# Substitutions in a minibinder against filamentous hemagglutinin

The target was bacterial filamentous hemagglutinin.

Target sequence: MLGANGTKTASKTLWKGKGKERIDVENPNPGQRPGQVHYQDNKNNKYLYDPETKSFPNAPKSVNKMLSDKKFRAAIDKAMTKYLGE

Starting binder: MTEKEMNKLYKRYKRYFISILRYLRKNGLDDSKEFKKWSKKFELLYNFYYKGGSPSSFLKLIKKIL

Structure prediction before any mutation:
């Protein structure tokens, strides 16, 4: 279960882009339900990060290309390690 | 249905939806109606599971989104 070994976190923003763009991590009930990492765009579309595929499976190619940005990727890595215990 | 059985089916449907979305994106169709449809199915499945959805309501969800 994602986040079972992580830190209890209601919602925390780890990266801010232009406008409303952000990456959030949530782990409100470690071990009782999964935590998550998502990217939110300027149109309030939310795209979930999947650790199995290391991608945003329901996002366009343009969103997945953002994983090559160093600061963007660092925020994903911080979410996974510091908050989700991965 | 048991929670263990629900978890197995959840993972199978998640991987199935991901494979469809990956195929569509690889073929340049990530702005298509088809992609948006499967993206919504994935979102509904994930949010059900993330919110601690029960085995008793899982089959109703799958029937609705398939």
């Amino acid at each position: 279960m994602l986040g079972a070994n992580g830190t209890k976190t209601a919602s925390k923003t780890l990266w801010k882009g232009k406008g409303k763009e952000r990456i959030d991590v949530e782990n409100p009930n470690p071990g009782q339900r999964p935590g998550q990492v998502h990217y939110q765009d300027n149109k309030n579309n939310k795209y979930l990060y999947d650790p199995e595929t290391k991608s945003f499976p329901n996002a366009p190619k343009s969103v997945n290309k953002m994983l090559s940005d160093k600061k963007f990727r660092a925020a994903i890595d911080k979410a996974m390690t510091k908050y989700l215990g991965e | 249905m048991t929670e263990k059985e629900m978890n197995k089916l959840y993972k199978r449907y998640k991987r199935y939806f991901i494979s469809i979305l990956r195929y569509l994106r690889k073929n340049g169709l990530d702005d298509s109606k088809e992609f948006k449809k499967w993206s919504k199915k994935f979102e509904l499945l994930y949010n059900f599971y993330y919110k601690g959805g029960s085995p008793s309501s899982f089959l109703k969800l799958i029937k609705k989104i398939l």

All structures and outcomes described here were predicted computationally, and none was tested in the laboratory.

## The two helices and their connecting loop

The first mutant of the starting design was R25D+Y46N+Y50H. In binder helix 1, R25 had hydrogen-bonded to the backbone of target P57 and A59 and lain against P60 and K61. In helix 2, Y46 had rested on target L48, while Y50 had hydrogen-bonded to target E26 and covered P34, G35 and Q36. The mutant was predicted to bind far worse. It could not be placed reliably on the target, and with both ends of the interface altered, no single substitution could be blamed.

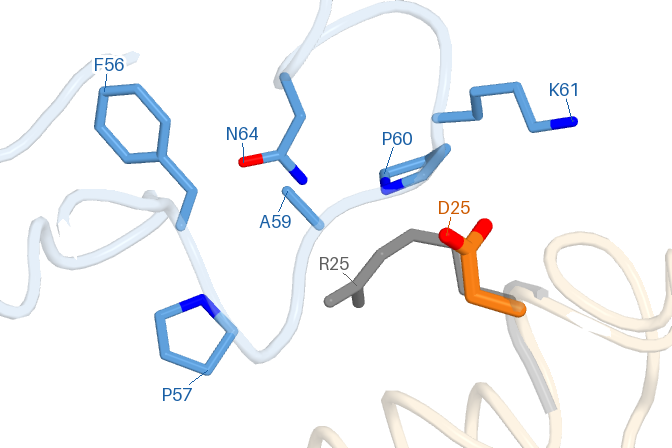
R25D overlaid on the starting pose, with the old side chain gray, the new one orange and target residues, including P57, A59 and K61, blue. These views use one predicted model apiece and draw its polar contacts as dashes; only those that persist from model to model count as bonds in the text.

D30V+F35Y+Y46L also began from the starting design. Binder loop residue D30 had touched target P60 and hydrogen-bonded to the K61 backbone, while binder F35 had met target N58 and A59, and Y46 target L48. Predicted binding was again far worse, with no dependable pose. Valine has no side-chain acceptor for a backbone amide, which may have contributed.

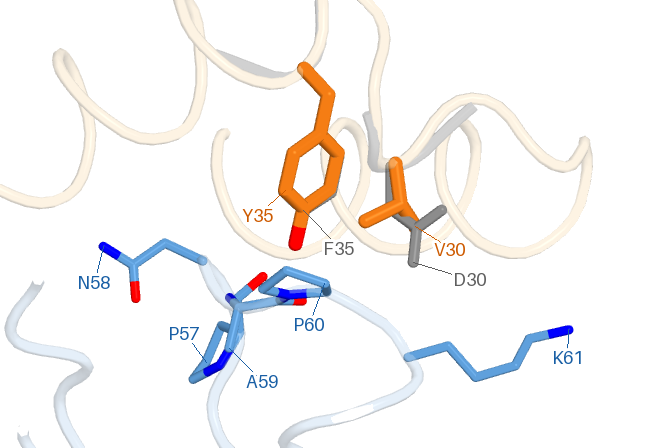
F35Y and D30V overlaid near target N58, A59, P60 and K61.

In R15H+L21I+D30P, binder R15 had formed a salt bridge with target E52, L21 had leaned on target P57 and N58, and D30 had held target P60 and K61. This mutant too was predicted to bind much worse. Its placement was uncertain, but a mostly neutral histidine would be a poor partner for glutamate, and proline could have distorted the binder's loop.

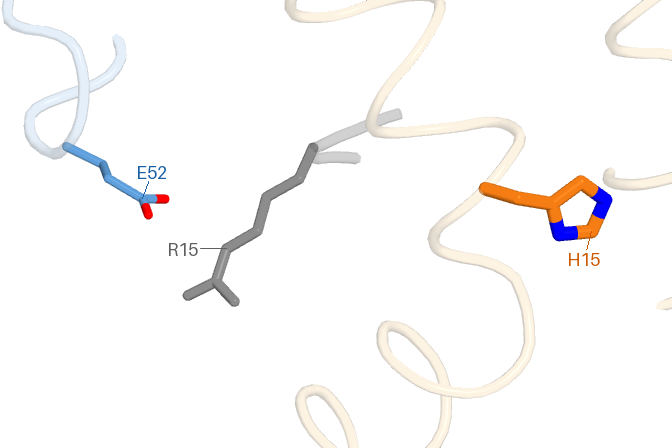
R15H superimposed beside target E52.

R15L+R25K+Y46K replaced the binder's partners for target E52, the P57–K61 stretch and L48, respectively. Modelled binding was far worse, and no clear arrangement emerged. Leucine cannot form a salt bridge, and lysine may have been an awkward neighbor for the nonpolar target L48.

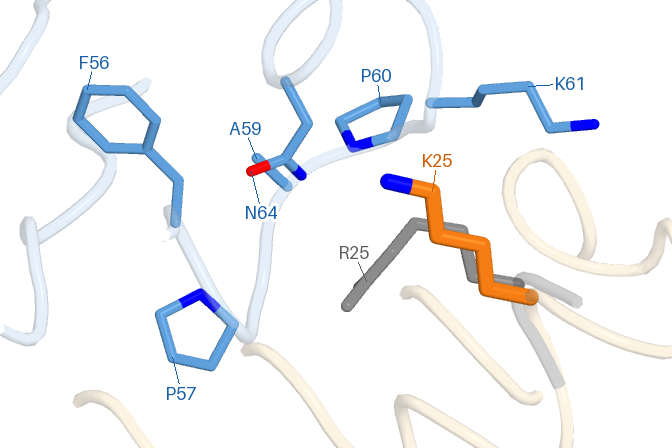
R25K overlaid near target P57, A59, P60 and K61.

Next came R22F+R25A+Y50E. Binder R22 had only grazed target T53, whereas R25 had reached the target backbone at P57 and A59, and Y50 had bonded to target E26. The prediction was for far worse binding, without a trustworthy pose. Repulsion between the new glutamate and target E26 was one possible cause.

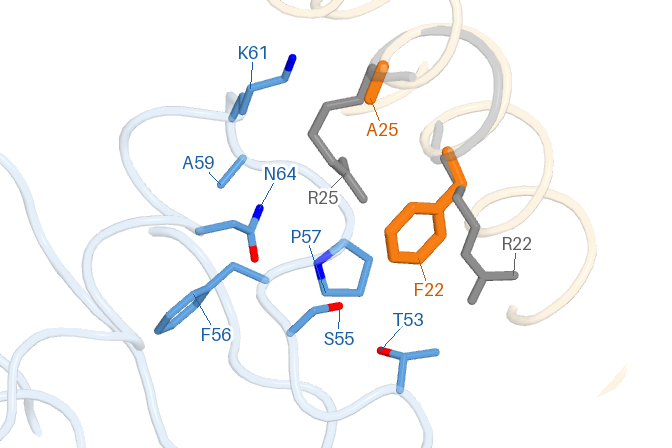
R25A and R22F superimposed near target T53, P57 and K61.

R25V+S39A+Y50H changed binder R25 and Y50 again, along with S39 in helix 2, which had hydrogen-bonded to both the side chain and backbone of target N58. It was predicted to bind far worse and found no convincing position. Alanine lacks serine's hydroxyl, so a weaker hold on target N58 was a plausible, though unisolated, cause.

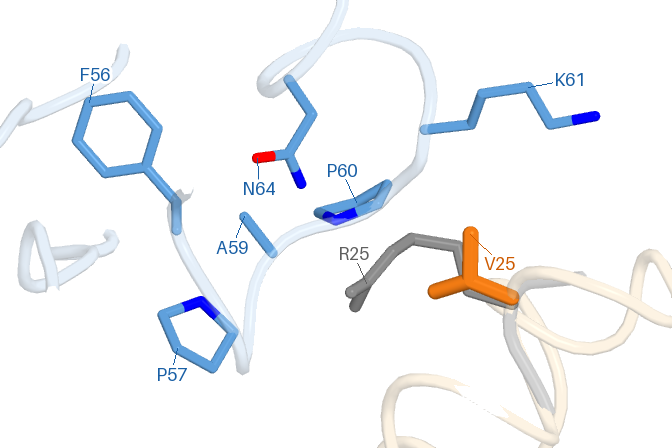
R25V overlaid beside target P57, A59, P60 and K61.

## Helix 2, between target N58 and P34

R22D+S39H+Y50N altered the binder's light contact with target T53, its hydrogen bonds to N58 and its cover over P34–Q36. Computed binding was much worse. Binder H39 still hydrogen-bonded to target N58 and also reached target Y47. However, D22 had no lasting partner, N50 kept only target P34, and binder Y49 lost that proline. Thinner packing at this edge may have hurt, and bonding to N58 was evidently not sufficient.

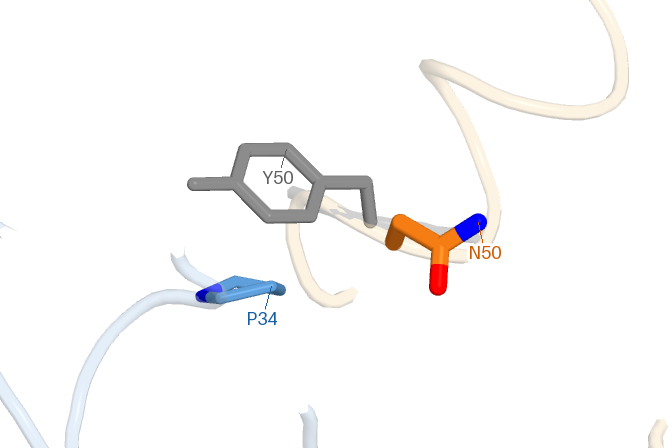
Y50N beside target P34, with the old binder overlaid on the new pose.

The starting design was still the current lead for F42Y+Y50H+S56N. Binder F42 had lain against target P57 and N58, Y50 had engaged target E26 and P34–Q36, and S56 in helix 3 had made no persistent contact. This mutant was predicted to bind better and became the current lead, carrying all three substitutions forward.

Binder Y42 kept the same ring packing, and S39 added a hydrogen bond from its own backbone to target N58. H50 merely brushed target P34, Y49 let go of it, and N56 stayed out of the interface. A better fit around target N58 may have outweighed the losses near P34, though the credit could not be assigned to one substitution.

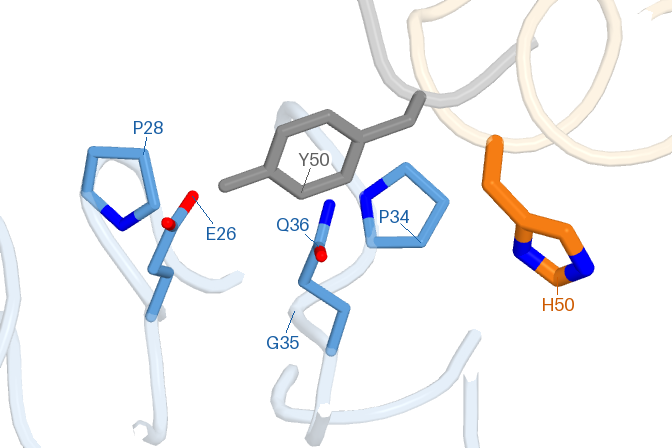
Y50H with target E26, P34, G35 and Q36.

## Along the target's P57–K61 stretch and near L48

In the current lead, binder L21 rested on target N58, S39 hydrogen-bonded to it, and R25 still reached the target backbone at P57 and A59. L21Q+R25M+S39N replaced all three and was predicted to bind far worse. No reliable complex formed in the prediction. Making position 21 polar while enlarging position 39 may have spoiled the fit around target N58.

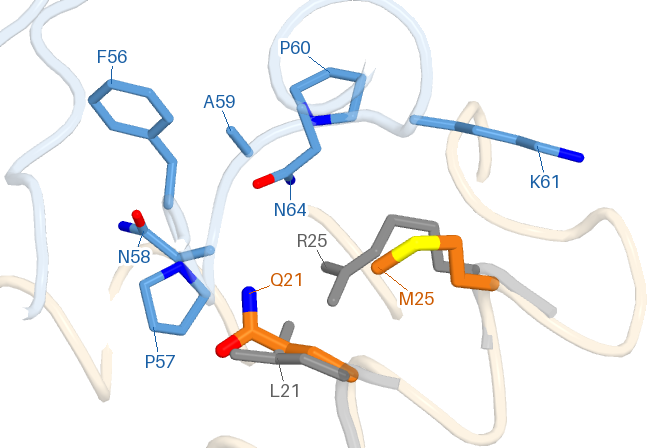
R25M and L21Q overlaid near target P57, N58, A59 and K61.

R25T+Y46M+S54K changed the same arginine, together with binder Y46, which had rested on target L48, and loop residue S54, which had no regular partner. Predicted binding was better, and all three substitutions passed into the current lead.

The binder shifted on the target. T25 lay against target K61 without the arginine's hydrogen bonds, M46 only skimmed target L48, and K54 remained unengaged, while binder Y49 regained target P34. The shift may have seated the helices more comfortably. R25 was therefore dispensable in this setting, even though every earlier mutant lacking it had fared badly. Those mutants had all carried other substitutions too.

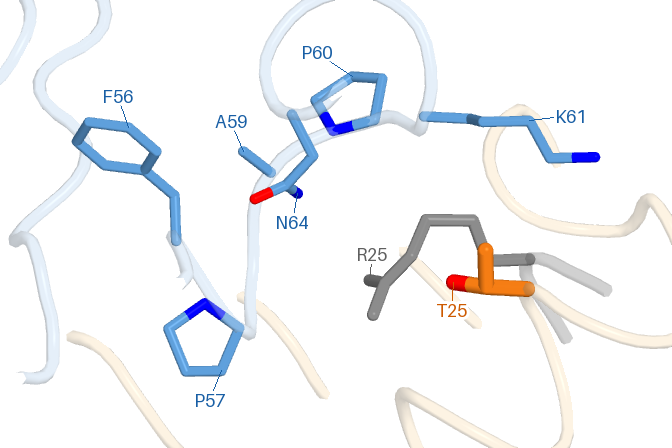
R25T with target P57, A59, P60 and K61.

L21R+N47F+G52N exchanged the binder leucine beside target N58 and two binder residues that had lightly touched target L48 and R33, respectively. The mutant was expected to bind far worse, and its position was unresolved. A long, charged arginine may not have fitted where leucine had packed.

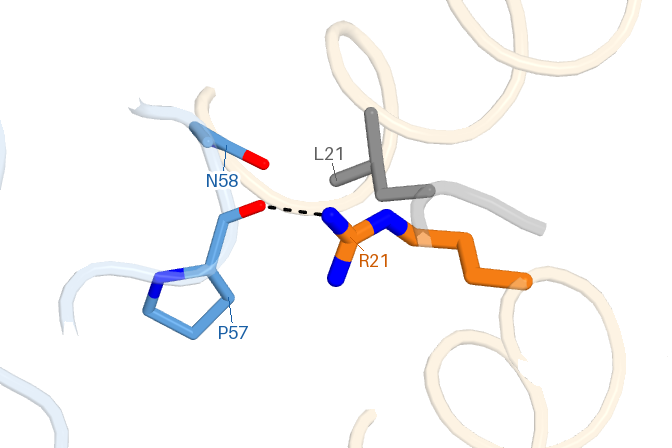
L21R beside target P57 and N58.

In R22H+F35Y+K51Q, binder F35 had sat against target N58 and A59, while R22 and K51 had made glancing contacts with target T53 and R33. It was predicted to bind worse, although the drop was not drastic.

Y35 only grazed target P57–A59, H22 lost touch with the target, and Q51 still brushed R33. Binder D30 released target P60 and K61, and the S39 backbone lost its bond to target N58, while K14 and R15 gained packing on target D50 and E52. The added hydroxyl may have nudged the target loop away.

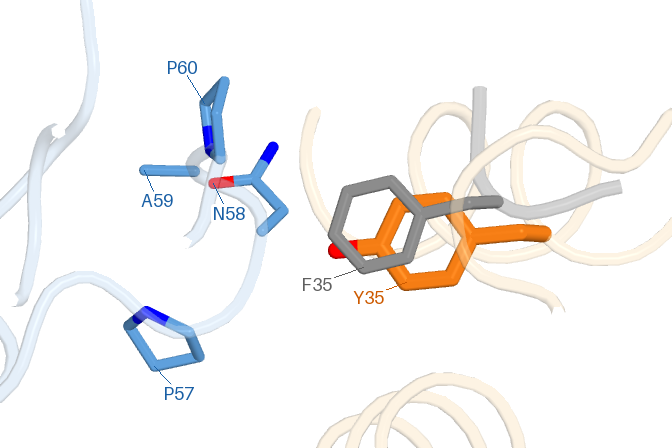
F35Y with target P57, N58, A59 and P60.

## The aromatic residues and the target's acidic patch

R22E+S39T+Y42R changed binder R22, which had skimmed target T53, S39, which had bonded to target N58, and Y42, which had covered target P57 and N58. Modelled binding was far worse. The binder took a different pose, with E22 against target K46–L48 and hydrogen-bonded to N58 and the L48 backbone, T39 on target P34, and R42 paired with target D50. These new contacts apparently could not replace the original fit around N58.

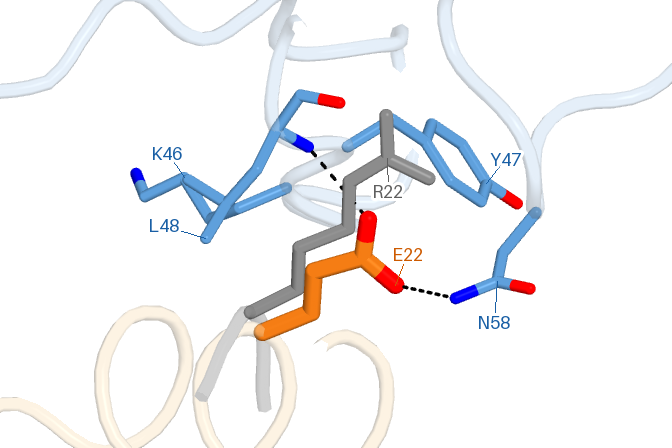
R22E near target K46, Y47, L48 and N58, with the old binder overlaid on the new pose.

With R15H+R22P+Y42F, the affected contacts were the binder's salt bridge to target E52, its slight touch on T53 and its ring packing on P57 and N58. This combination was predicted to bind much worse and had no well-defined pose. Proline within helix 1 and the lost charge were likelier culprits than phenylalanine, which had packed at position 42 in the starting design.

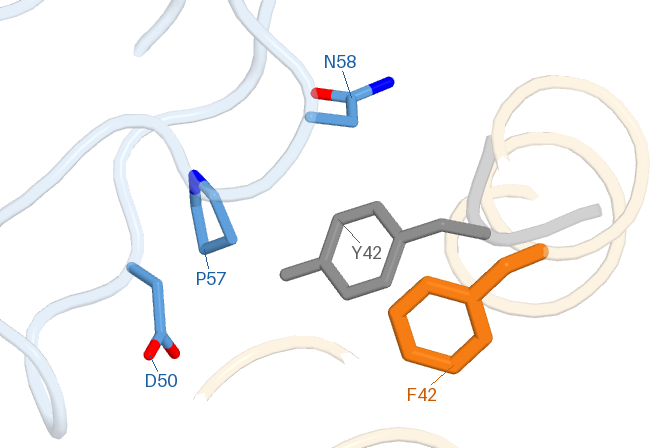
Y42F superimposed near target D50, P57 and N58.

R15K+F35T+Y49L spanned the interface: binder R15 had paired with target E52, F35 had met target N58 and A59, and Y49 target P34. Far worse binding was predicted, with no credible placement. Lysine preserved the charge, so the loss of two aromatic surfaces seemed the more probable explanation.

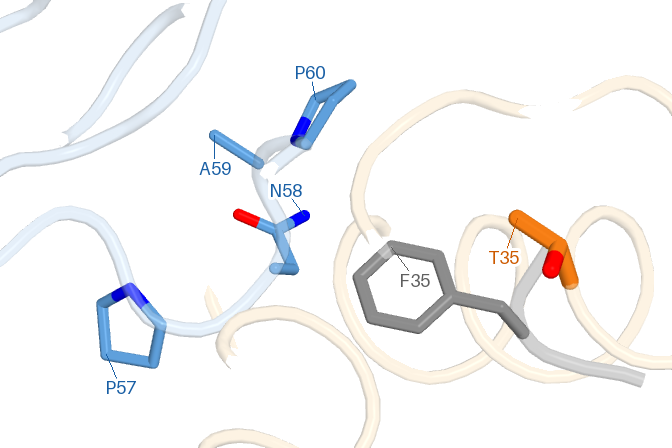
F35T overlaid beside target P57, N58, A59 and P60.

K14G+F35V+E43D involved binder K14, which had formed salt bridges with target D50 and E52, F35 on target N58 and A59, and E43, at the fringe of target N58. The mutant was predicted to bind far worse, and its contacts could not be assigned. Glycine removed the charge and may have loosened helix 1, while valine probably fell short of the ring's reach.

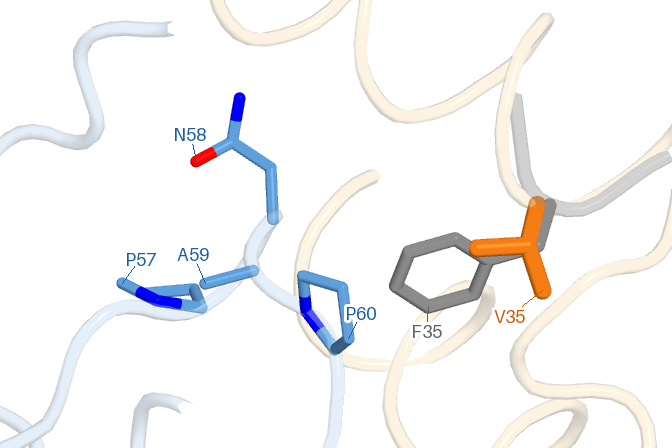
F35V superimposed near target P57, N58, A59 and P60.

K14R+R22Y+Y42F replaced the binder lysine bridging target D50 and E52, the arginine near target T53 and the tyrosine over target P57 and N58. Computed binding was far worse. Yet R14 kept the salt bridges, and Y22 rested on target T53 and hydrogen-bonded to it and S55. F42 retained target N58 but not P57, a small difference that did not explain so large a drop.

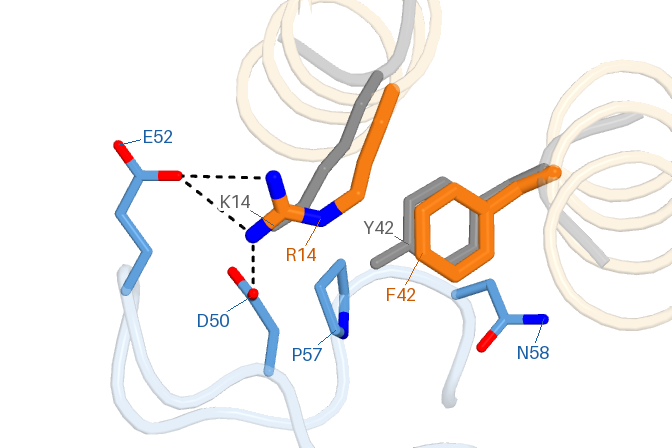
Y42F and K14R with target D50, E52, P57 and N58.

In R15H+D30L+F35V, the original binder residues had engaged target E52, the P60–K61 pair and the N58–A59 pair, respectively. The prediction was again for much worse binding, with no settled pose. Removing a charge, a hydrogen-bond acceptor and a ring together probably weakened several footholds at once.

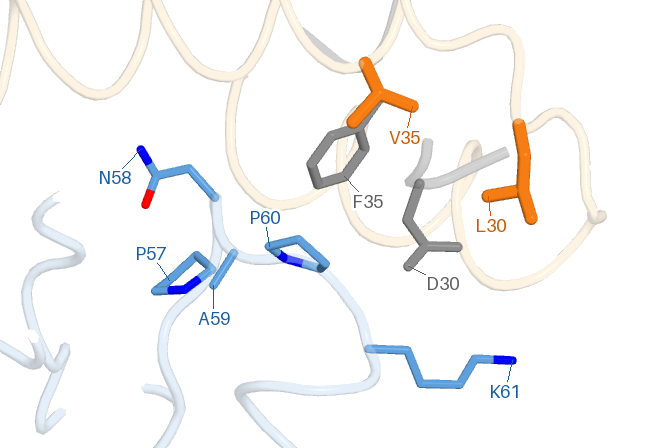
D30L and F35V overlaid near target N58, A59, P60 and K61.

K14R+L21P+Y42A altered binder K14, paired with target D50 and E52, L21, against target N58, and Y42, over target P57 and N58. It was predicted to bind far worse. R14 bridged only target E52. P21 and A42 still touched target N58, but binder F35 lost its packing there and S39 lost a hydrogen bond to it. New contacts from binder R22, F35 and K51 to target P57, P60 and E26, respectively, did not compensate. A helical proline and a missing ring probably disturbed the surface around N58.

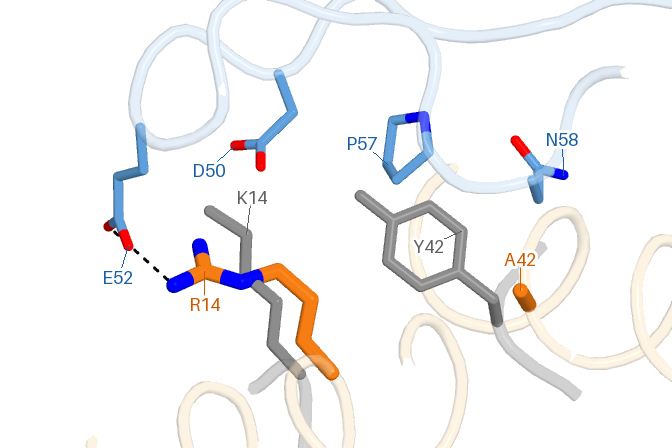
Y42A and K14R with target D50, E52, P57 and N58.

## The whole interface

The best design was the starting binder with R25T+F42Y+Y46M+Y50H+S54K+S56N. It was predicted to bind far better than the start, and its interface was modelled with confidence.

Final binder: MTEKEMNKLYKRYKRYFISILRYLTKNGLDDSKEFKKWSKKYELLMNFYHKGGKPNSFLKLIKKIL

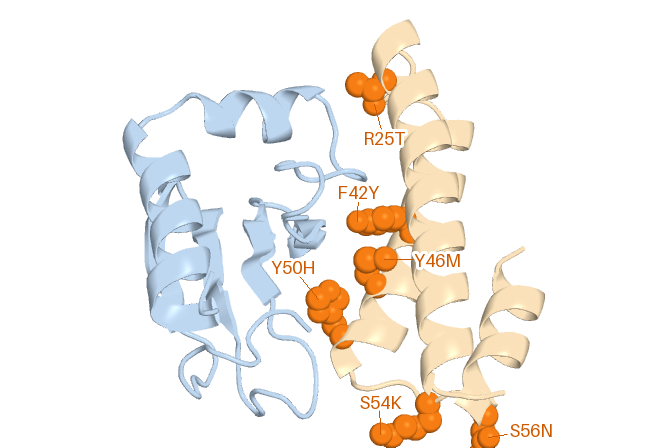
The final complex, with the target pale blue, the binder pale orange and side chains that differ from the start as orange spheres.

The predictions favored a binder that cradled the target's P57–K61 stretch, above all N58. That meant nonpolar I18 and L21 in helix 1, phenylalanine at 35, tyrosine at 42 and a small, hydrogen-bonding serine at 39. Binder D30 held the backbone of target K61, and threonine sufficed at 25. Positive charges at binder K14 and R15 complemented target D50 and E52. At the other edge, binder Y49 rested on target P34, while H50 ultimately lay against target P34 and L48 and hydrogen-bonded to the G35 backbone.

The predictions disfavored mutants that removed those positive charges, replaced the rings at 35 or 42, changed L21, D30 or S39, or put proline in helix 1. Added contacts elsewhere did not rescue such mutants. Because substitutions always came in threes, each preference remained an inference from combinations.